Nanobody mutations at a helix and strand site on a Methanobacterium methyltransferase small domain

This site posed a mixed chemical problem: a helix, a loop and a strand presented hydrophobic side chains close to charged ones, so a binder had to cover nonpolar surface without stranding polar groups. The target was a methyltransferase small domain-containing protein from Methanobacterium, possibly a single domain of it. All structures were computed, and every effect came from comparing predicted interfaces, not from measurement.

Target sequence: MINYQGILIKTHESVPQPSLDTYFLLENLNIKRTDEILEIGTGAGLITVYCAQRTRNVVATDISEKSLRCSLANIIANRTYNTQLKKGELFESVENEKFDLIIFNLSQLLATSTDLNPEKLLTGFTKNVRDYLKPEGRFQVLVPGILASEDTVSTIEQNNFMVDLIPHDKSPTGDYIIKVDLKGDS

Starting nanobody sequence: QVQLQESGGGLVQPGGSLRLSCSASGSLSDFYDVGWYRQALGKQRELVANIGNDGSTEYIDSVKGRFTISRDNAKNMVYLQMNSLKPEDTAVYFCNAVKVNEGDIYTPSEYWGQGTQVTVSS

This is the structural model for those sequences.
Amino acid sequence: MINYQGILIKTHESVPQPSLDTYFLLENLNIKRTDEILEIGTGAGLITVYCAQRTRNVVATDISEKSLRCSLANIIANRTYNTQLKKGELFESVENEKFDLIIFNLSQLLATSTDLNPEKLLTGFTKNVRDYLKPEGRFQVLVPGILASEDTVSTIEQNNFMVDLIPHDKSPTGDYIIKVDLKGDS
Amino acid sequence: QVQLQESGGGLVQPGGSLRLSCSASGSLSDFYDVGWYRQALGKQRELVANIGNDGSTEYIDSVKGRFTISRDNAKNMVYLQMNSLKPEDTAVYFCNAVKVNEGDIYTPSEYWGQGTQVTVSS
Repeated sequence: MINYQGILIKTHESVPQPSLDTYFLLENLNIKRTDEILEIGTGAGLITVYCAQRTRNVVATDISEKSLRCSLANIIANRTYNTQLKKGELFESVENEKFDLIIFNLSQLLATSTDLNPEKLLTGFTKNVRDYLKPEGRFQVLVPGILASEDTVSTIEQNNFMVDLIPHDKSPTGDYIIKVDLKGDS
Repeated sequence: QVQLQESGGGLVQPGGSLRLSCSASGSLSDFYDVGWYRQALGKQRELVANIGNDGSTEYIDSVKGRFTISRDNAKNMVYLQMNSLKPEDTAVYFCNAVKVNEGDIYTPSEYWGQGTQVTVSS
């Protein structure tokens, strides 16, 4: 059982637990009550619940059925019914939706056994994310320190985004957040 | 469509007991959580008691030891046994149930009864 600011999260042995990076993402969220949020990789649902308590609605995805069920239990336990959970990789399950904020903890993939390639996921995310953002939408992706992010930042900057790199000083692997804001509708 | 109907409310003296019942039109075993909320005049609706399909229960502090929630999935009934009633328990009591949609999408949905009045007064 995890308690984060009154949010109670039951953990499951087959589901990634909240990590130092998870809390780092939470501490760097800039969310508004009217935001509609996509979280890629709900895991146990901590960020999902946190956002659902403070925003209009949250769609959260995962490739793991066990993660979806664990997150669902935590969503219900915290009474955050403005949430949808969908099975899918990256944007597969949200093809016709657009969001104010998209959150992706890529570093979590290195902490789990999976057949997915984190580098391929990052490339797919950065190439497609703009199609899922509302006007003035933004995203935050937590990138493991061992991955080269130069192509990612280059690609993002080429699309007229504002990019902030936020280092996780307490990360033993040098992880960082790529925080991106759209410059507006002009 | 799911319908919930409460019964068992009424007027009772302080220290008395009531048992609230909630019937569901669908199968109660399909609901993840069922519970009771109450709303006193001029106040917001608050959770009173909740019971999961695994039998786990939750109560607010002010009713612990006095109220007992139970569910009978075979009869599609949820019960709230209320003992040692106090004037501050006076409220409209609502049955609540949470259902999760099927398929690759997990969307919890709430269903509410219409409420039953409980009045604790001499």

Residues were numbered sequentially along each chain, without an antibody scheme. The target offered Arg69, Leu72, Ala73 and Ile76 on the helix, Arg79 and Tyr81 in the loop, and Thr83 to Lys86 on the strand. The nanobody approached mainly through CDR3, its third binding loop. Each mutant was built on and compared with the reference, the best design up to that point, initially the starting sequence.

With isoleucine in place of Val98 and tyrosine in place of Glu110, both in CDR3, the modelled interface deteriorated sharply. Both original residues had rested against the target's Tyr81, and Val98 also against Ile76. The mutant could not be placed reliably on the target. Crowding around Tyr81 was a possible cause, but neither mutation could be singled out.

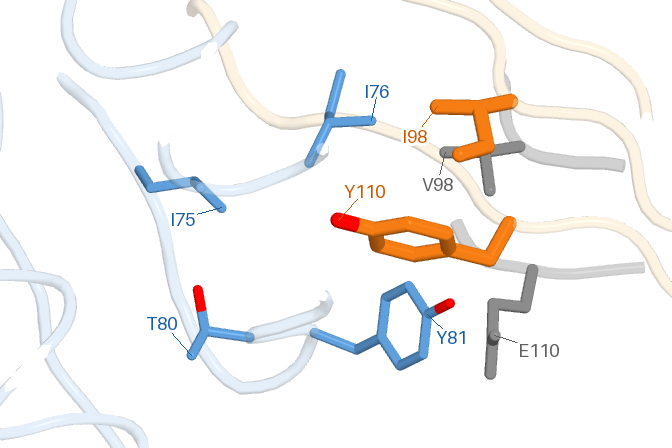
Tyrosine at 110 and isoleucine at 98 near the target's Ile76 and Tyr81, with old side chains gray, new ones orange and target residues blue. These views use one predicted model apiece and draw its polar contacts as dashes; the text goes by what most predictions agree on, which may be fewer bonds.

Lysine in place of Tyr106, in CDR3, was predicted to boost binding and gave a new reference. Tyrosine had hydrogen-bonded to the target's Glu65 and lain against Leu68, Leu72 and Leu85. Lysine formed a salt bridge with Glu65 and kept both the Leu68 contact and a backbone hydrogen bond to Leu85. The charge pairing or the slimmer side chain may have outweighed the nearby positive charge of the target's Arg69.

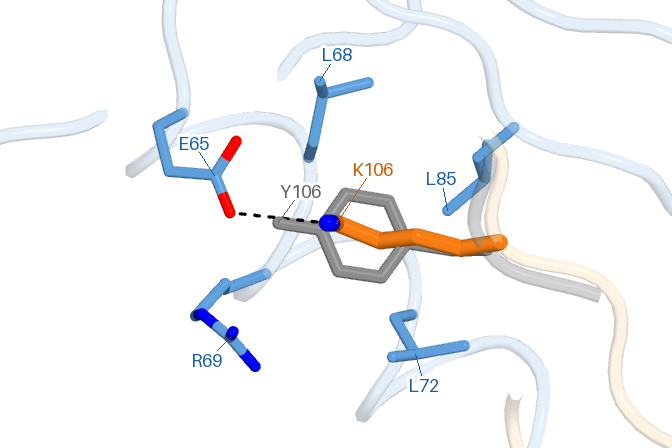
Lysine at 106 among the target's Glu65, Leu68, Arg69, Leu72 and Leu85.

The modelled interface improved again with threonine in place of Ile105 and alanine in place of Pro108, and both CDR3 mutations were retained. Threonine, well suited to strands and more polar, kept isoleucine's contacts with the target's Gln84 and Lys86. Alanine touched the target's Ile76 as well as Tyr81. The loop apparently resettled: Glu110 took over the salt bridge to the target's Arg79 from Glu58, Glu102 and Lys106 replaced Val100 against its Leu72, and Asp104 lost a backbone hydrogen bond to its Lys87.

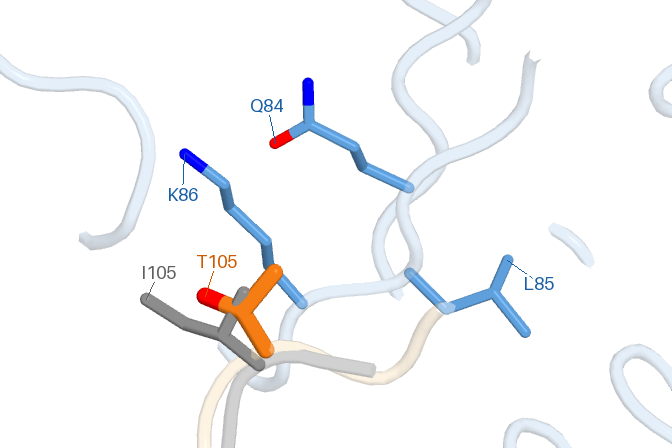
Threonine at 105 beside the target's Gln84, Leu85 and Lys86.

A mutant with alanine in place of Ser29, glutamate in place of Asp104 and isoleucine in place of Lys106 came out ahead in the prediction and became the reference. Position 29, in CDR1, had no consistent contact, and 104 only grazed the target's strand. Isoleucine gave up the Glu65 salt bridge but lay against the target's Leu72 and Leu85, kept the backbone hydrogen bond and removed a positive charge near Arg69. That better hydrophobic match plausibly contributed, although it was not isolated. Val100 returned to Leu72 as Glu102 left it, while Tyr37 and Trp112 lost contact with the target's Arg79.

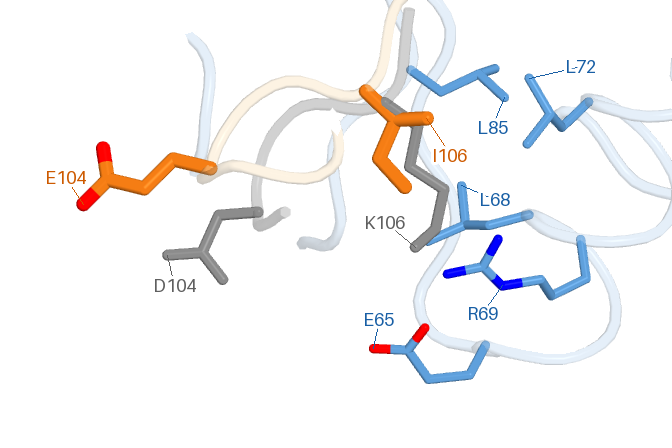
Isoleucine at 106 and glutamate at 104, with the target's Glu65, Leu68, Arg69, Leu72 and Leu85.

Arginine in place of Val100, alanine in place of Ile106 and arginine in place of Thr107 were together predicted to diminish binding greatly. No dependable binding mode emerged. Val100 and Ile106 had covered the target's Leu72, and Thr107 had met its Gln84. Stripping away that cover while adding positive charge near a largely basic surface could account for the loss.

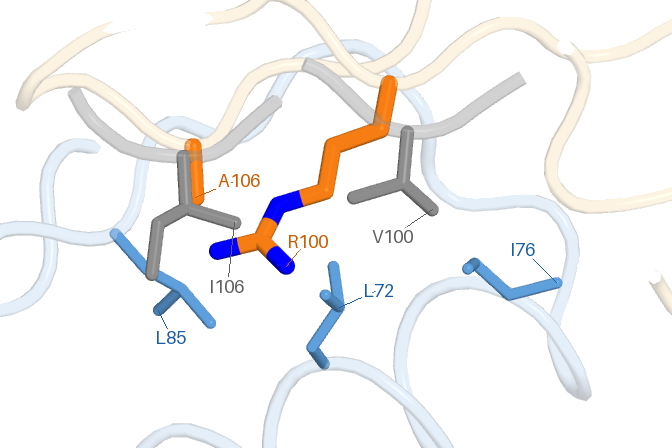
Alanine at 106 and arginine at 100, with the target's Leu72, Ile76 and Leu85.

Leucine in place of Tyr32, in CDR1, with aspartate in place of Ser109, in CDR3, came out behind in the prediction. The tyrosine had rested on the target's Ile76, which leucine scarcely reached. Position 109 stayed at the fringe of the target's Tyr81, leaving the reduced helix contact as the more visible explanation.

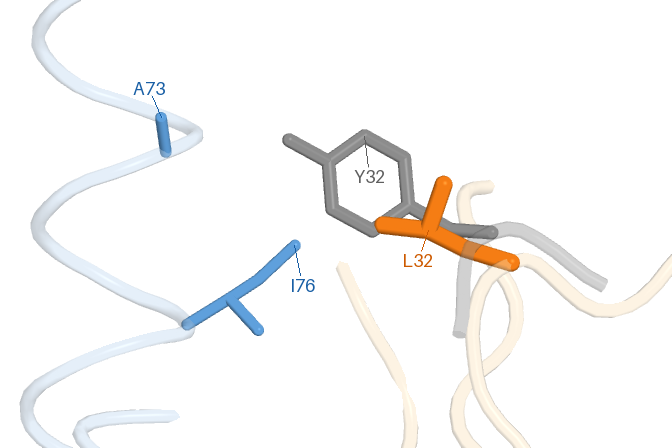
Leucine at 32 near the target's Ala73 and Ile76.

The modelled interface also deteriorated with isoleucine in place of Tyr32, isoleucine in place of Ser109 and aspartate in place of Glu110. Asp110 preserved the contacts with the target's Arg79 and Tyr81, and 109 remained peripheral. Position 32 again largely let go of the target's Ile76, suggesting that these aliphatic side chains substituted poorly for the ring. Tyr37 gained contact with Arg79, while Glu102 lost a salt bridge that it made to the target's Arg69 in the reference.

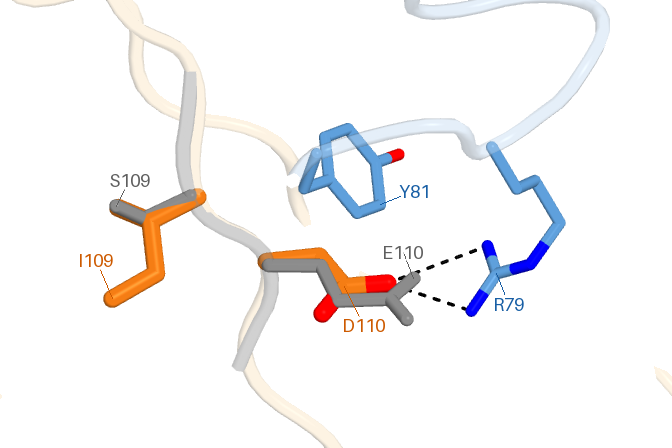
Aspartate at 110 and isoleucine at 109 near the target's Arg79 and Tyr81.

Aspartate in place of Glu102, in CDR3, left predicted binding essentially unchanged, and the reference stood. The shorter acid still paired with the target's Arg69.

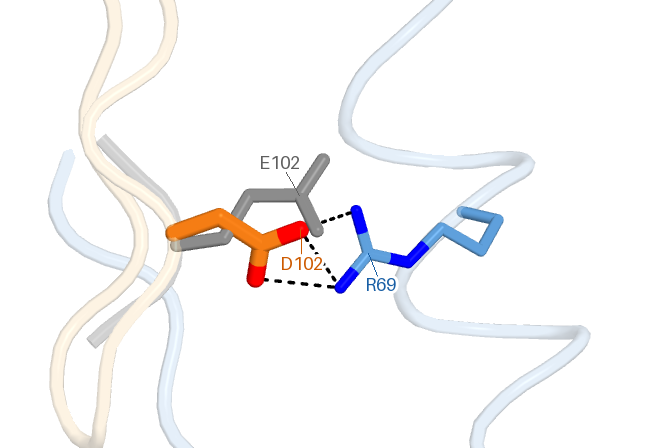
Aspartate at 102 with the target's Arg69.

Arginine in place of Glu102 likewise came out level in the prediction. The salt bridge to the target's Arg69 disappeared, and the arginine merely brushed Leu72. The ion pair therefore seemed to contribute little, as is common where water competes for the charges.

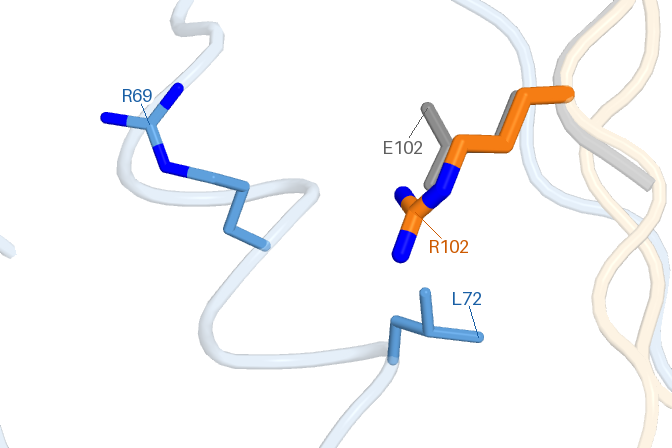
Arginine at 102 with the target's Arg69 and Leu72.

Phenylalanine in place of Val98 was predicted to diminish binding severely. Valine had nestled against the target's Ile76 and Tyr81, whereas the mutant found no convincing placement. The space probably could not hold an aromatic ring.

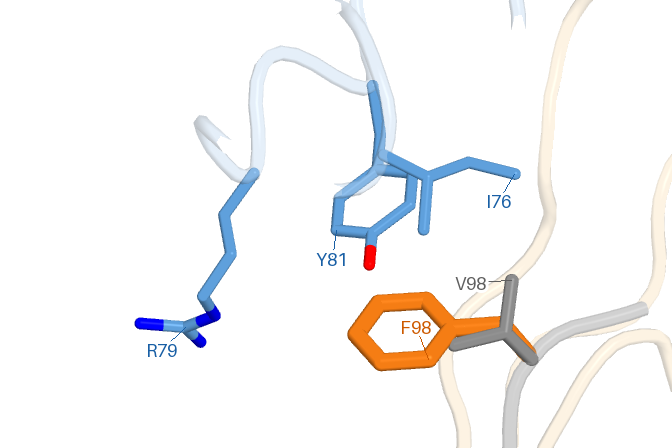
Phenylalanine at 98, laid onto the earlier design's pose, with the target's Ile76, Arg79 and Tyr81.

With tyrosine in place of Val98, the design fell far behind in the prediction. The ring did contact the target's Ile76 and Tyr81 and added a hydrogen bond to Arg79. The contacts alone thus did not explain the loss, although the phenylalanine result pointed to excess bulk.

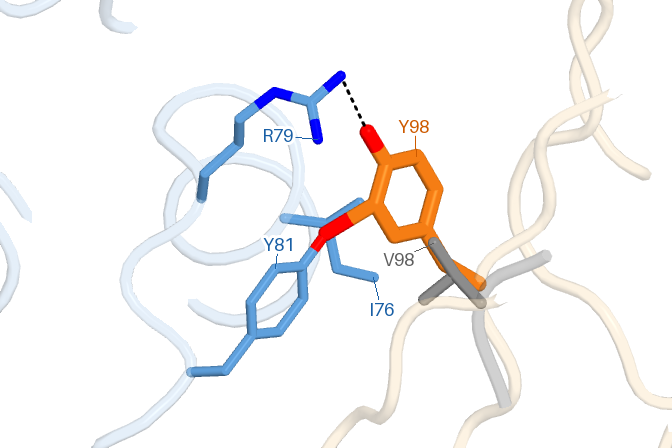
Tyrosine at 98 with the target's Ile76, Arg79 and Tyr81.

Tryptophan in place of Glu102, tyrosine in place of Thr107 and leucine in place of Ala108 made no clear difference to the modelled interface and were not kept. Tryptophan traded the salt bridge with the target's Arg69 for contact with Leu72, tyrosine only skimmed Gln84 and Thr83, and leucine retained Ile76 and Tyr81. Val98 lost its contact with Ile76, while Leu47 and Glu58 engaged the target's Arg79 as the Glu110 salt bridge broke. Gains and losses may have cancelled.

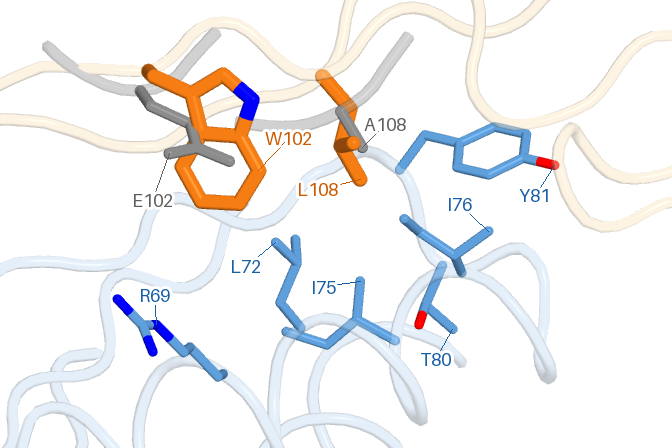
Leucine at 108 and tryptophan at 102, with the target's Arg69, Leu72, Ile76 and Tyr81.

Predicted binding held steady with glutamate in place of Asp33, in CDR1, and isoleucine in place of Val98, so the reference remained. Position 33 lost its faint contact with the target's Ile76. Isoleucine kept valine's contacts with Ile76 and Tyr81, and Glu110 gained a hydrogen bond to Tyr81. This tolerance cast suspicion on Tyr110 in the first mutant, although the surrounding sequence had since changed.

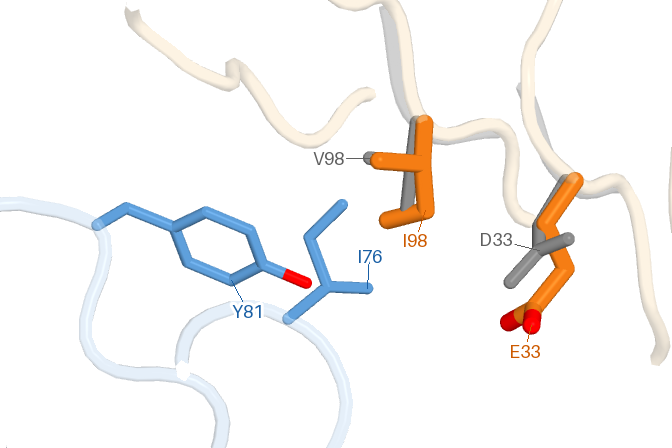
Isoleucine at 98 and glutamate at 33, with the target's Ile76 and Tyr81.

Phenylalanine in place of Tyr32, leucine in place of Glu104 and leucine in place of Ile106 were predicted to diminish binding. Phenylalanine still lay on the target's Ile76, and 104 remained marginal. Leu106 kept isoleucine's contacts and also reached the target's Leu68, while Tyr37 hydrogen-bonded to its Arg79. These contacts gave no evident reason for the decline.

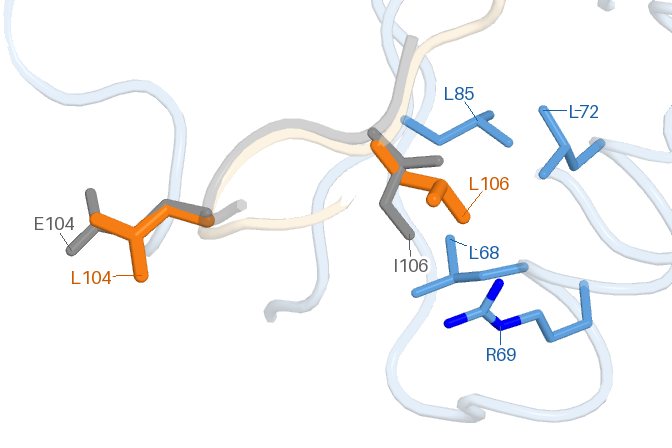
Leucine at 106 and 104, with the target's Leu68, Arg69, Leu72 and Leu85.

Tyrosine in place of Thr105 came out about even in the prediction and was not adopted. Beyond the target's Gln84 and Lys86, the ring reached Val59, Leu85 and Glu97, hydrogen-bonding to the last, and the nanobody's Glu104 paired with Lys86. The wider footprint perhaps only repaid the cost of displacing water from polar groups.

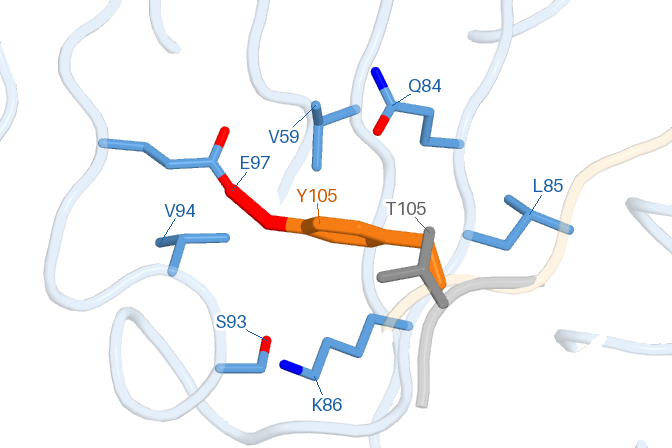
Tyrosine at 105 with the target's Val59, Gln84, Leu85, Lys86 and Glu97.

With leucine in place of Asp33 and asparagine in place of Glu58, the modelled interface improved, and this mutant became the reference. Position 33 only grazed the target's Ile76 before and after, and 58, in CDR2, had no persistent contact in either form. Direct contacts did not explain the gain, though removing negative charge near the interface may have helped.

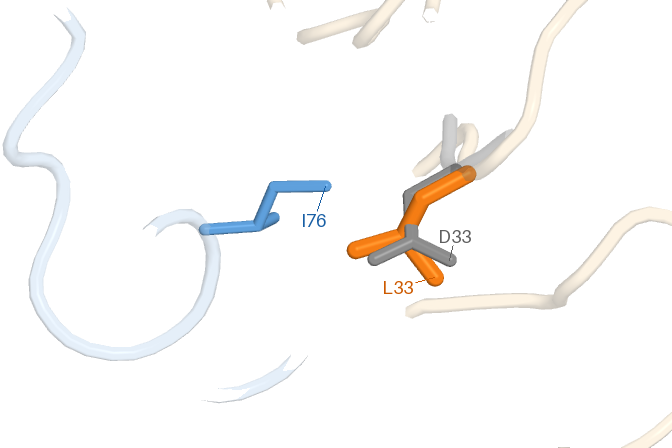
Leucine at 33 near the target's Ile76.

Proline in place of Val98 with phenylalanine in place of Ile106 caused a large deterioration of the modelled interface. Proline still touched the target's Ile76 and Tyr81, and phenylalanine added Glu65 and Leu68 to isoleucine's contacts. Proline, which lacks a backbone NH, may have distorted the base of CDR3, or the ring at 106 may have fitted poorly.

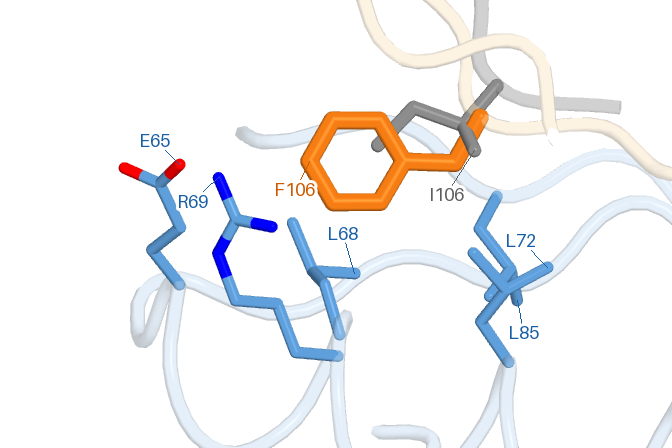
Phenylalanine at 106 among the target's Glu65, Leu68, Arg69, Leu72 and Leu85.

Leucine in place of Val34, in CDR1, and serine in place of Gly52, in CDR2, had no appreciable effect on predicted binding and were not retained. Neither position engaged the target consistently, although Glu110 gained a hydrogen bond to its Tyr81.

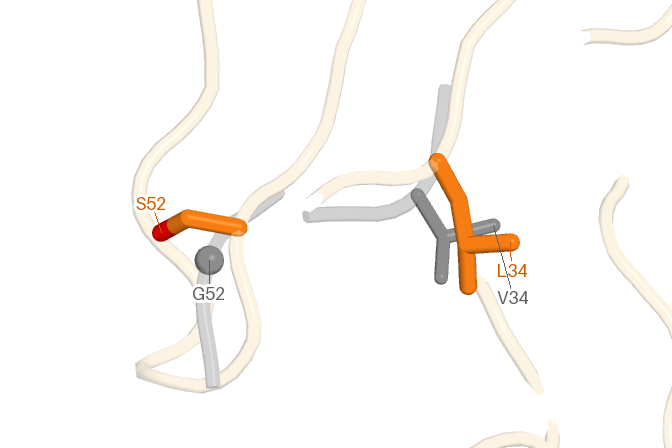
Leucine at 34 and serine at 52, with no target residue close enough to be drawn.

The best design overall was therefore the mutant that introduced Leu33 and Asn58, which also carried Ala29, Glu104, Thr105, Ile106 and Ala108. It came out far ahead of the starting nanobody in the prediction, with a confidently modelled interface.

Final nanobody sequence: QVQLQESGGGLVQPGGSLRLSCSASGSLADFYLVGWYRQALGKQRELVANIGNDGSTNYIDSVKGRFTISRDNAKNMVYLQMNSLKPEDTAVYFCNAVKVNEGETITASEYWGQGTQVTVSS

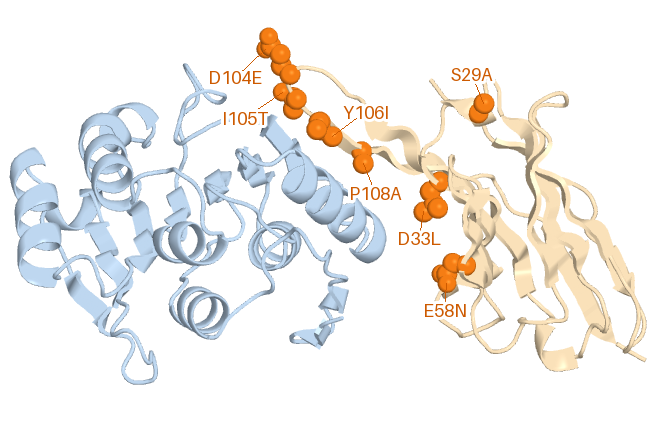
The final complex, with the target pale blue, the nanobody pale orange and side chains differing from the start as orange spheres.

Taken together, the predictions favored compact hydrophobic side chains against the target's helix and loop: valine or isoleucine at 98 and alanine at 108 on Ile76 and Tyr81, and valine at 100 on Leu72. Isoleucine at 106 lay against the target's Leu72 and Leu85 with its backbone bonded to the strand, flanked by threonines at 105 and 107 along Gln84 and Lys86. The favored design also kept tyrosine at 32 on Ile76 and an acid at 110 paired with Arg79, and had neutral residues at 33 and 58. Position 102 tolerated either charge, and a larger residue at 105 brought no advantage. The predictions argued most clearly against aromatic rings at 98. On the weaker evidence of combined mutations, they also disfavored replacing Tyr32, proline at 98, tyrosine at 110, arginine at 100 and 107, and alanine, leucine or phenylalanine at 106.